Designing an antibody against a Rhodospirillales acylphosphatase

Our target is an acylphosphatase from Rhodospirillales, a small enzyme of a family that hydrolyses acyl phosphates. The site we are looking at spans the face of a helix and the strands beside it, and the binder is an antibody Fv.

The target sequence: MTVLERTTYRVRVTGRVQGVCFRDWTKNQACRLQISGWVRNRRDGSVEALISGSPEKIQEMLNVFEVGPSAANVTSIRLKSCGPPLDRGFKQLVTA

The starting design: VH: QVQLQQSGPGLVKPSGTLSLTCAVSGADEDVMYRDSWVRQSPGRGLEWIGGIFNVTLLYYSPSLKSRVTMSVDQPKNQFSLHLTSVTAADTAVYYCARRELGVTYWGQGTLVTVSS VL: DIQLTQSPSSLSVSVGDRVTITCRASQASGNNIAWYQQKPGKAPKLLLYAADILESGVPSRFSGSGSGTDFTLTISSLQPEDFATYYCQHRGGLQFFGGGTKVEIK

A model of the two together, with the target as the first chain:
């Protein structure tokens, strides 16, 4: 039995990404992909997320972030590696 | 602007090793990207060889997996392809590529001929 | 492994024609399909990604559609610069290309 390594990123998504149900959509994708973390709006108009999961599931999550929900227009994605979230599950956080 | 410059020999003997390097310049490394090698031969269309996600996650084409390795020299912003035990079927134009959101950047292409 | 089957393998058309190229995946691809244009001696050029999202700078006569296993690239009114070979690509962890469709002047 193999223990799978988890990958964790801090993600910043830029474009027309607020007011388009991006956070609800992100939570739904994360639950489908068994990803832990959180998502929030930023006051500069971007969406920020922490995503943690298997390397393959994280790649799928980043692939779907390139598109976003149907009303979104994603123009940039920035990543930084970081430590895993403290809590299990996936949460929507308050705007920061 | 992102530019990819390929280097490596264009002639390889049968049973030898094909080795190519792609140097990336002008990139913002915080922007999400994926690097890959693709080849194209006259009897085959485009064939994906393998890819690197965020310098650490490597994927190889199932048909080439036993003969291919890829590596990253992160300080030099370079990634490399090694294909062992080559035959005439490996003769192709080889491209490196970097994909960012909404843009794919390509190397200039390298014709590699496998011949004695 | 996902196999991508493009049809037709080639077609002979005139400027102004509507061109439709299909790409069928052997198993569901989601919307992880890209389309490329390639002219002789040049690297491929991305036209669309995520099945229907147009790359920046690509003319609006190009459009994509489909989901699941069946995907289509459409050129609404072919221009002289559109004579090229077109490839679909699945962009998962593993990536696979279709066999290509050569669009030639009649």
């Amino acid at each position: 039995m193999t223990v799978l390594e988890r990958t964790t990123y801090r993600v910043r998504v830029t474009g027309r990404v607020q007011g388009v149900c991006f956070r609800d959509w992100t939570k739904n994708q994360a639950c489908r992909l068994q990803i832990s973390g959180w998502v929030r709006n930023r006051r500069d108009g971007s969406v920020e997320a922490l995503i943690s999961g298997s390397p393959e599931k994280i790649q799928e999550m980043l692939n779907v972030f390139e598109v976003g929900p149907s009303a979104a227009n994603v123009t940039s994605i920035r990543l930084k590696s970081c430590g895993p979230p403290l809590d299990r599950g996936f949460k929507q956080l308050v705007t920061a | 602007q992102v530019q990819l410059q390929q280097s490596g020999p264009g002639l390889v003997k049968p049973s030898g090793t094909l080795s190519l390097t792609c140097a990336v310049s002008g990139a913002d490394e915080d922007v999400m990207y994926r690097d890959s090698w693709v080849r194209q031969s006259p009897g085959r269309g485009l064939e994906w060889i393998g890819g690197i996600f965020n310098v650490t996650l490597l994927y190889y084409s199932p048909s080439l997996k036993s003969r291919v390795t890829m590596s990253v020299d992160q300080p030099k912003n370079q990634f490399s392809l090694h294909l062992t035990s080559v035959t005439a079927a490996d003769t192709a134009v080889y491209y490196c590529a970097r994909r960012e959101l909404g843009v794919t950047y390509w190397g200039q292409g390298t014709l590699v001929t496998v011949s004695s | 492994d996902i196999q991508l089957t493009q049809s037709p393998s080639s077609l002979s058309v005139s400027v102004g024609d509507r061109v439709t190229i299909t790409c069928r995946a052997s198993q569901a691809s989601g919307n992880n399909i890209a389309w490329y244009q390639q002219k002789p001696g040049k690297a491929p050029k991305l036209l669309l990604y995520a099945a229907d999202i147009l790359e920046s700078g690509v003319p609006s006569r190009f459009s994509g559609s489909g989901s699941g296993t069946d995907f289509t690239l459409t050129i609404s009114s072919l221009q002289p610069e559109d004579f090229a070979t077109y490839y679909c690509q699945h962009r998962g962890g593993l990536q696979f290309f279709g066999g290509g469709t050569k669009v030639e002047i009649k």

The helix runs from about P55 to V67, and the main strand from V74 to K80. Antibody residues carry H: for the heavy chain or L: for the light chain, numbered sequentially along each, and target residues have no prefix. Every structure here is a prediction, and every outcome is computed from those predictions rather than measured. Each candidate is made from, and compared with, the best design so far, which we call the parent sequence.

We begin with H:V31I, in the first heavy-chain loop, where the valine only grazes I77 and R78. The modelled interaction is essentially unchanged. Isoleucine rests against R78, but the extra contact seems to count for little, and we keep the valine.

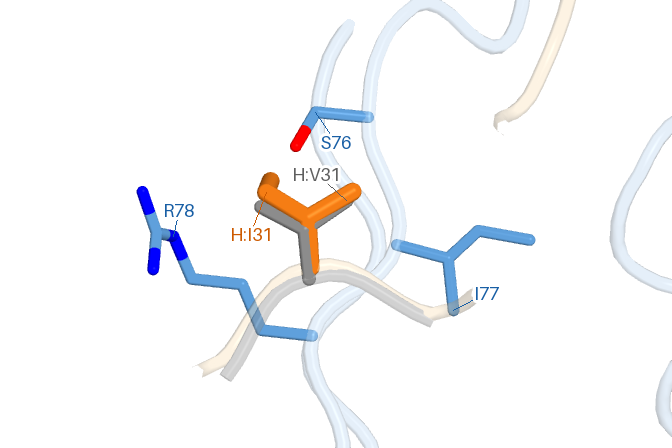
H:V31I beside S76, I77 and R78, with the old side chain in gray, the new one in orange and target residues in blue, as in all the close-ups. Only one of the repeated predictions is pictured each time, with dashes for its possible hydrogen bonds; the text follows the consensus of the predictions, so the two can differ.

In the same loop, H:D28W replaces an aspartate that forms a salt bridge with R78. This candidate underperforms in silico by a wide margin. Tryptophan finds no lasting contact with the target, so the likely cost is a lost charge pair with nothing to replace it.

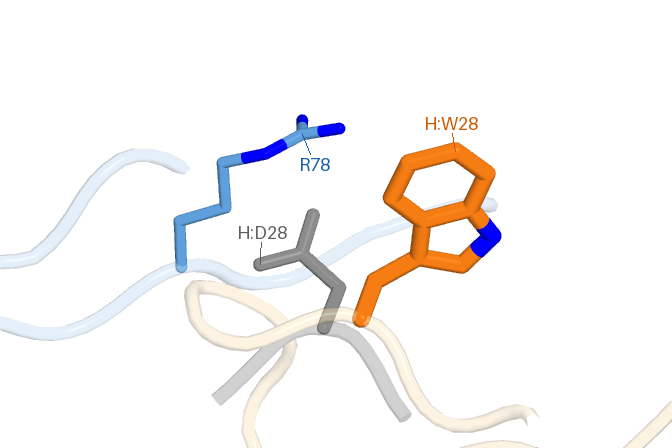
H:D28W and target residue R78.

Over in the second light-chain loop, L:I53L changes a side chain that lies against V67. In silico, it performs about as well as the parent sequence. Leucine makes no consistent contact, which suggests that the touch on V67 contributes little. The isoleucine stays.

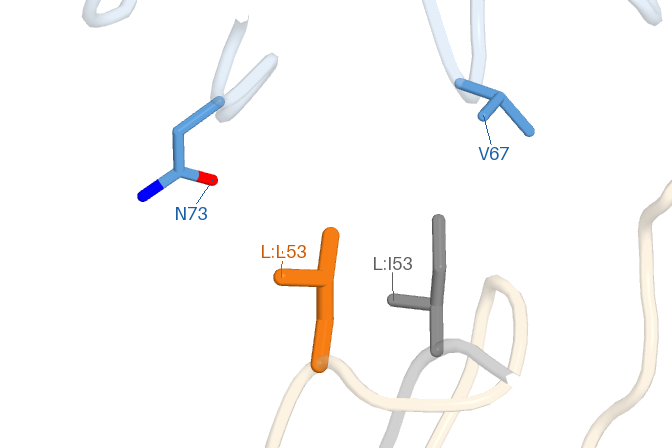
L:I53L with V67 and N73 of the target.

Now a pair, H:N54W/H:L101I. The asparagine, in the second heavy-chain loop, just brushes Y9, while the leucine, in the third, sits against E66, V74, T75 and S76. The modelled interaction holds roughly level. Tryptophan reaches L79, isoleucine keeps the leucine's partners and adds I77, and L:I53 picks up N73. More contacts bring no evident advantage here, and neither substitution is kept.

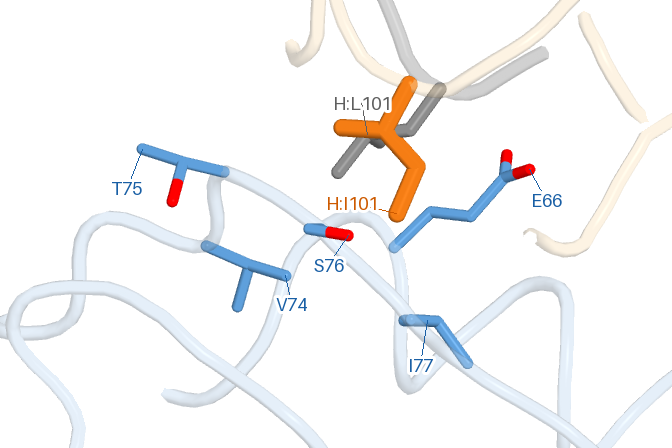
H:L101I among E66, V74, T75, S76 and I77.

L:N32F/L:G92N alters the first and third light-chain loops where they face the helix. The asparagine at L:32 scarcely meets N63, and the glycine makes a backbone hydrogen bond with Q59. With this pair, the modelled interaction gets stronger. Phenylalanine lies across N63 and V64, and the new asparagine hydrogen-bonds to N63. A ring covering the helix surface and an amide pairing with another amide are both plausible gains, though this candidate cannot separate them. It becomes the parent sequence.

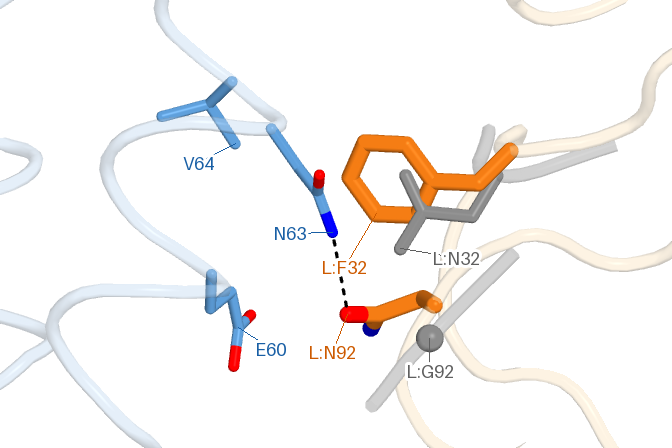
L:N32F/L:G92N next to E60, N63 and V64.

Next is H:V31A/H:R99F. The valine has its light contact with I77 and R78, and the arginine, in the third heavy-chain loop, forms a salt bridge with E66. The result is a weaker modelled interaction. Alanine still grazes I77, but phenylalanine has no stable partner. Elsewhere, H:D30 settles against R78 and K80, H:L57 meets E56, and L:I53 leaves V67. Losing the positive charge opposite E66 is the likeliest cause, although the alanine may contribute.

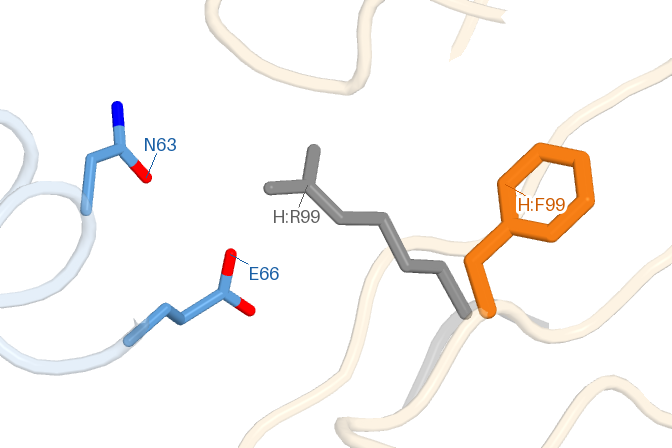
H:R99F near N63 and E66.

Consider H:M32E/H:F53I. The methionine lies between helix and strand, against L62, E66, I77 and L79, and its backbone hydrogen-bonds to that of I77. The phenylalanine, in this parent sequence, rests on Q59. The modelled interaction gets much weaker, and the prediction no longer places the antibody with confidence. We have no new contacts to read, but a carboxylate would be expected to sit badly among greasy side chains and next to E66. Removing the ring could add to the damage.

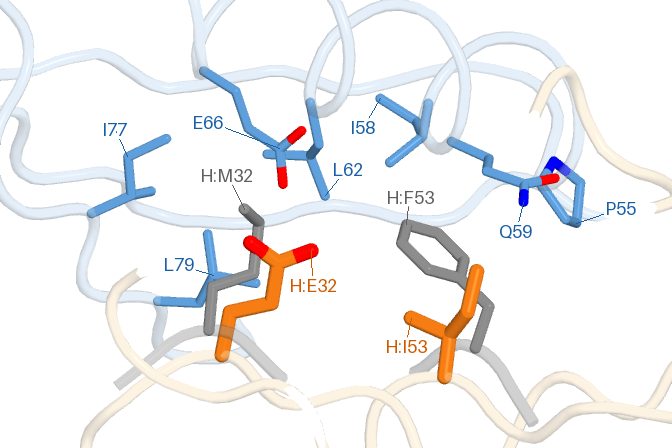
H:M32E/H:F53I laid onto the parent sequence's pose, with P55, I58, Q59, L62, E66, I77 and L79.

H:D28N/H:R34G changes two charged residues of the first heavy-chain loop. The aspartate pairs with R78, and the arginine both hydrogen-bonds to N63 and forms a salt bridge with E66. In silico, the candidate badly underperforms, with no reliable binding geometry. Neither replacement can form a salt bridge, so the antibody probably loses an anchor on both strand and helix. Glycine may also loosen the loop, and we cannot apportion the blame.

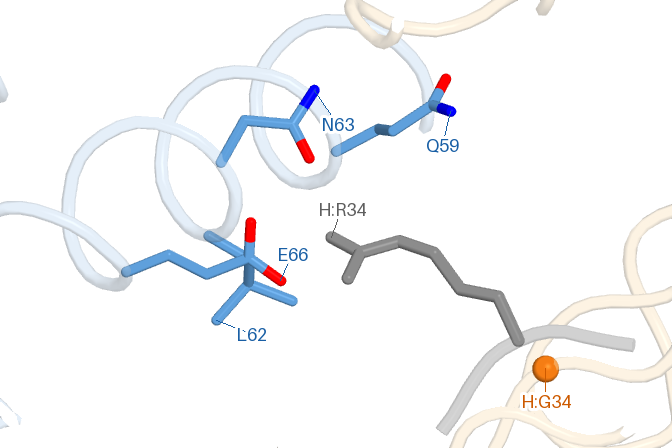
H:R34G laid onto the parent sequence's pose, with Q59, L62, N63 and E66.

In H:L57Y/H:R99Q, the leucine starts out touching P55 at the beginning of the helix, and the arginine is again the partner of E66. Here the modelled interaction gets weaker. Tyrosine spreads over P55, E56 and Q59, and V67 trades its contact with L:I53 for one with L:F32, but glutamine holds on to nothing. An aromatic and a neutral polar replacement for H:R99 have now both accompanied a decline. That points to the charge, though each came with a second substitution.

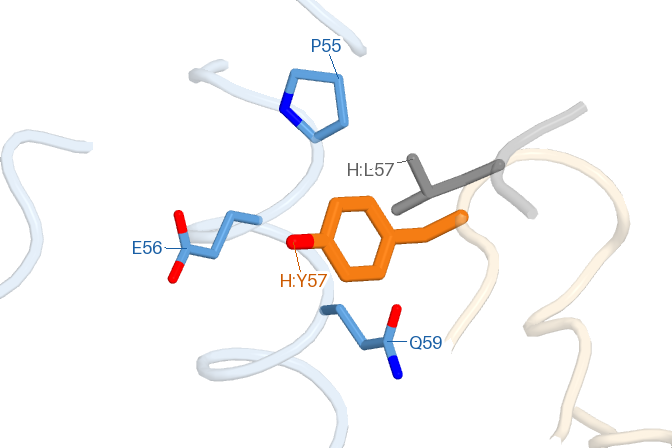
H:L57Y alongside P55, E56 and Q59.

H:D28E/H:R34M takes up the aspartate that pairs with R78 and the arginine that engages N63 and E66. It underperforms the parent sequence in silico. Glutamate keeps the salt bridge with R78, and H:E29 gains a backbone hydrogen bond to that residue, but H:D30 loses its own bridge. Methionine makes no sustained contact. The missing polar links from H:R34 are a reasonable explanation, with the rearrangement around R78 as another possible cost.

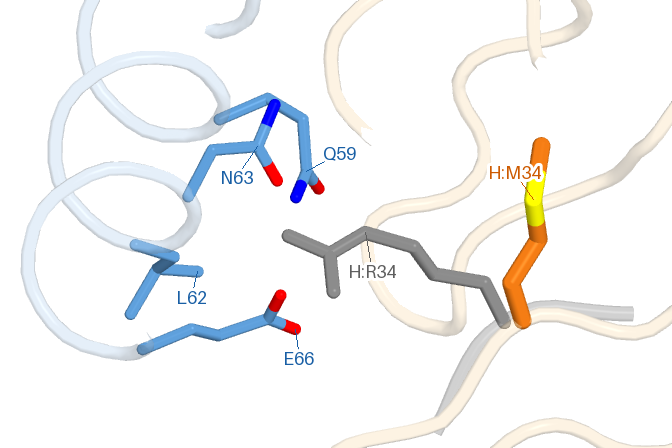
H:R34M facing Q59, L62, N63 and E66.

We turn to H:L101E/L:G93R. The leucine sits against E66 and the stretch from V74 to S76, while the glycine, in the third light-chain loop, makes only glancing contact with Q59. The modelled interaction weakens sharply, and the position of the antibody becomes uncertain. Glutamate would bring a negative charge close to E66, in a spot that had held a hydrophobic side chain. That is a plausible cause, but the arginine's effect remains unknown.

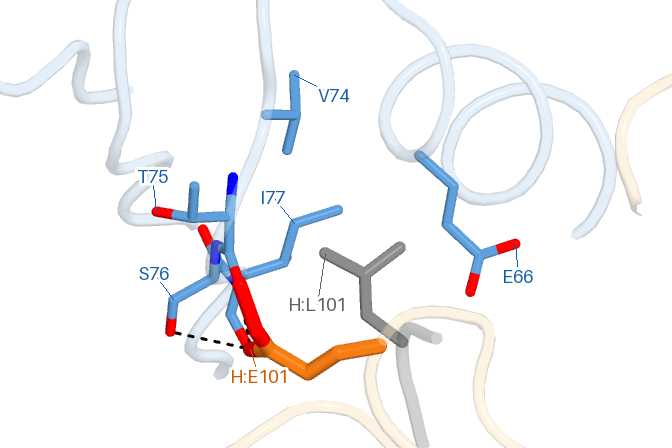
H:L101E with E66, V74, T75, S76 and I77.

H:M32T is a single substitution of the methionine nestled among L62, E66, I77 and L79. This one underperforms severely in silico and yields no trustworthy pose. With nothing else changed, we can assign the loss to this position. Threonine is short, branched and polar, and probably cannot fill the space between helix and strand. Like glutamate, it lacks methionine's long nonpolar reach.

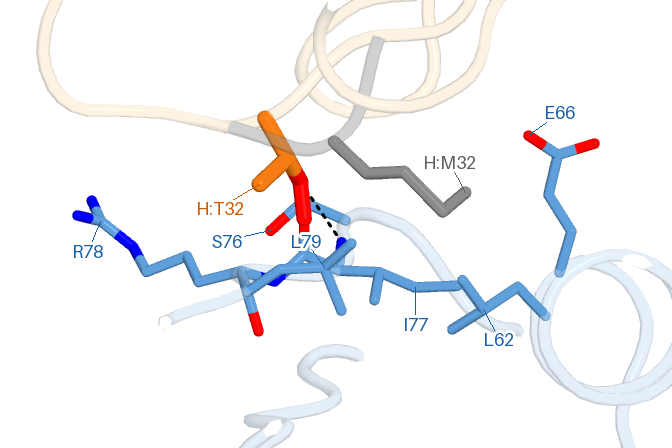
H:M32T surrounded by L62, E66, S76, I77, R78 and L79.

Another single substitution, H:L101F, replaces the leucine that contacts E66, V74, T75 and S76. The modelled interaction comes out weaker. The ring keeps E66, V74 and T75, and exchanges S76 for I77. These contacts alone do not explain the drop. Since isoleucine was tolerated in an earlier pair, the site may suit a compact aliphatic side chain better than a broad, rigid ring.

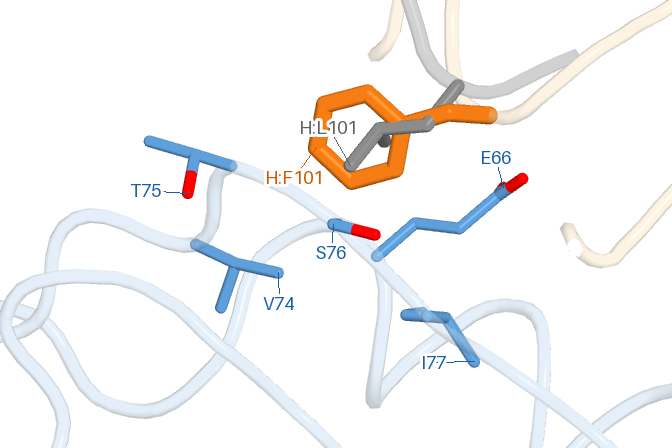
H:L101F against E66, V74, T75, S76 and I77.

H:L101F/L:N92D combines that same replacement of the leucine with a change to the asparagine that hydrogen-bonds to N63. Relative to the parent sequence, the modelled interaction gets far weaker. Phenylalanine touches E66, V74 and T75, and aspartate has no dependable contact. The decline exceeds that of H:L101F alone, so the aspartate appears to add its own penalty. It gives up the amide's hydrogen-bond donor and brings negative charge toward a helix that already carries several glutamates.

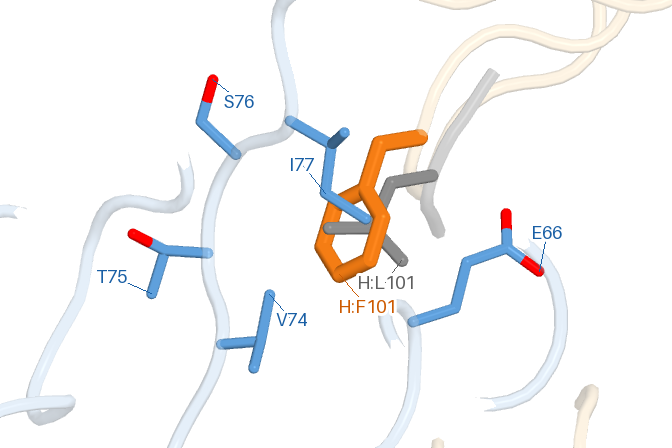
H:L101F, from the H:L101F/L:N92D candidate, with E66, V74, T75, S76 and I77.

L:G93Y changes the neighbouring glycine, which hardly reaches Q59. This candidate outperforms the parent sequence in silico. Tyrosine lies against E56 and Q59, H:F53 gains contacts with Y9 and L79, and L:R91 recovers a backbone hydrogen bond to N63 that was present at the start. The ring seems to cover helix surface that glycine left bare, and may help seat the rest of the antibody. We carry it forward.

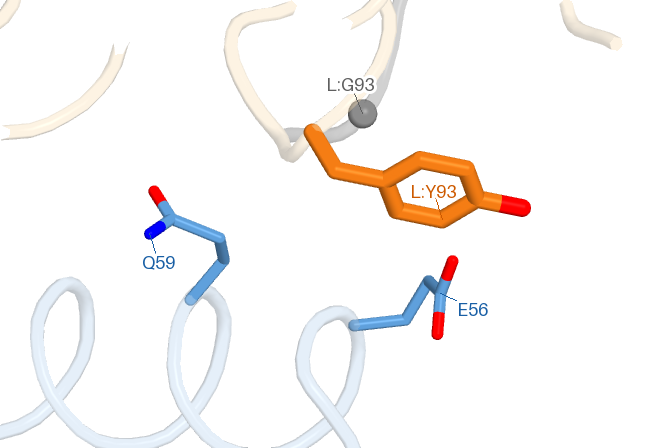
L:G93Y beside E56 and Q59.

That gives us the best design overall, L:N32F/L:G92N/L:G93Y, with the heavy chain unchanged. Its interface is predicted with confidence, and its modelled interaction is far stronger than that of the starting design.

Its sequence: VH: QVQLQQSGPGLVKPSGTLSLTCAVSGADEDVMYRDSWVRQSPGRGLEWIGGIFNVTLLYYSPSLKSRVTMSVDQPKNQFSLHLTSVTAADTAVYYCARRELGVTYWGQGTLVTVSS VL: DIQLTQSPSSLSVSVGDRVTITCRASQASGNFIAWYQQKPGKAPKLLLYAADILESGVPSRFSGSGSGTDFTLTISSLQPEDFATYYCQHRNYLQFFGGGTKVEIK

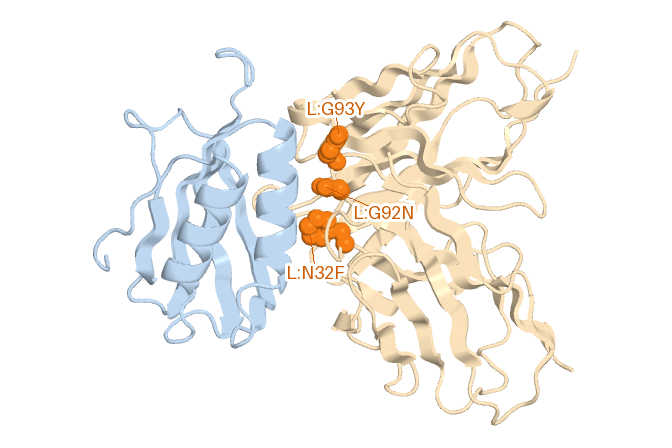
The whole final complex, with the target in pale blue, the binder in pale orange and the side chains that differ from the start as orange spheres.

So what does this target want from a binder? The predictions favor a long hydrophobic side chain at H:32, here methionine, lying among L62, I77 and L79, and a compact aliphatic one at H:101, against V74 to S76. Around these they favor complementary charges, with acids at H:28 and H:30 facing R78 and arginines at H:34 and H:99 facing E66. The evidence for those arginines comes only from paired substitutions, and H:D30 is supported by its contacts alone.

Along the helix, the predictions favor tyrosine at L:93 over E56 and Q59, and the combination of phenylalanine at L:32, over E60, N63 and V64, with a neutral amide at L:92 bonding to N63. Conservative changes at H:31 and L:53 make little computed difference. What the models argue against is a short or charged side chain at H:32, a ring at H:28 or H:101, the loss of the salt bridges, and new acids near the helix's glutamates.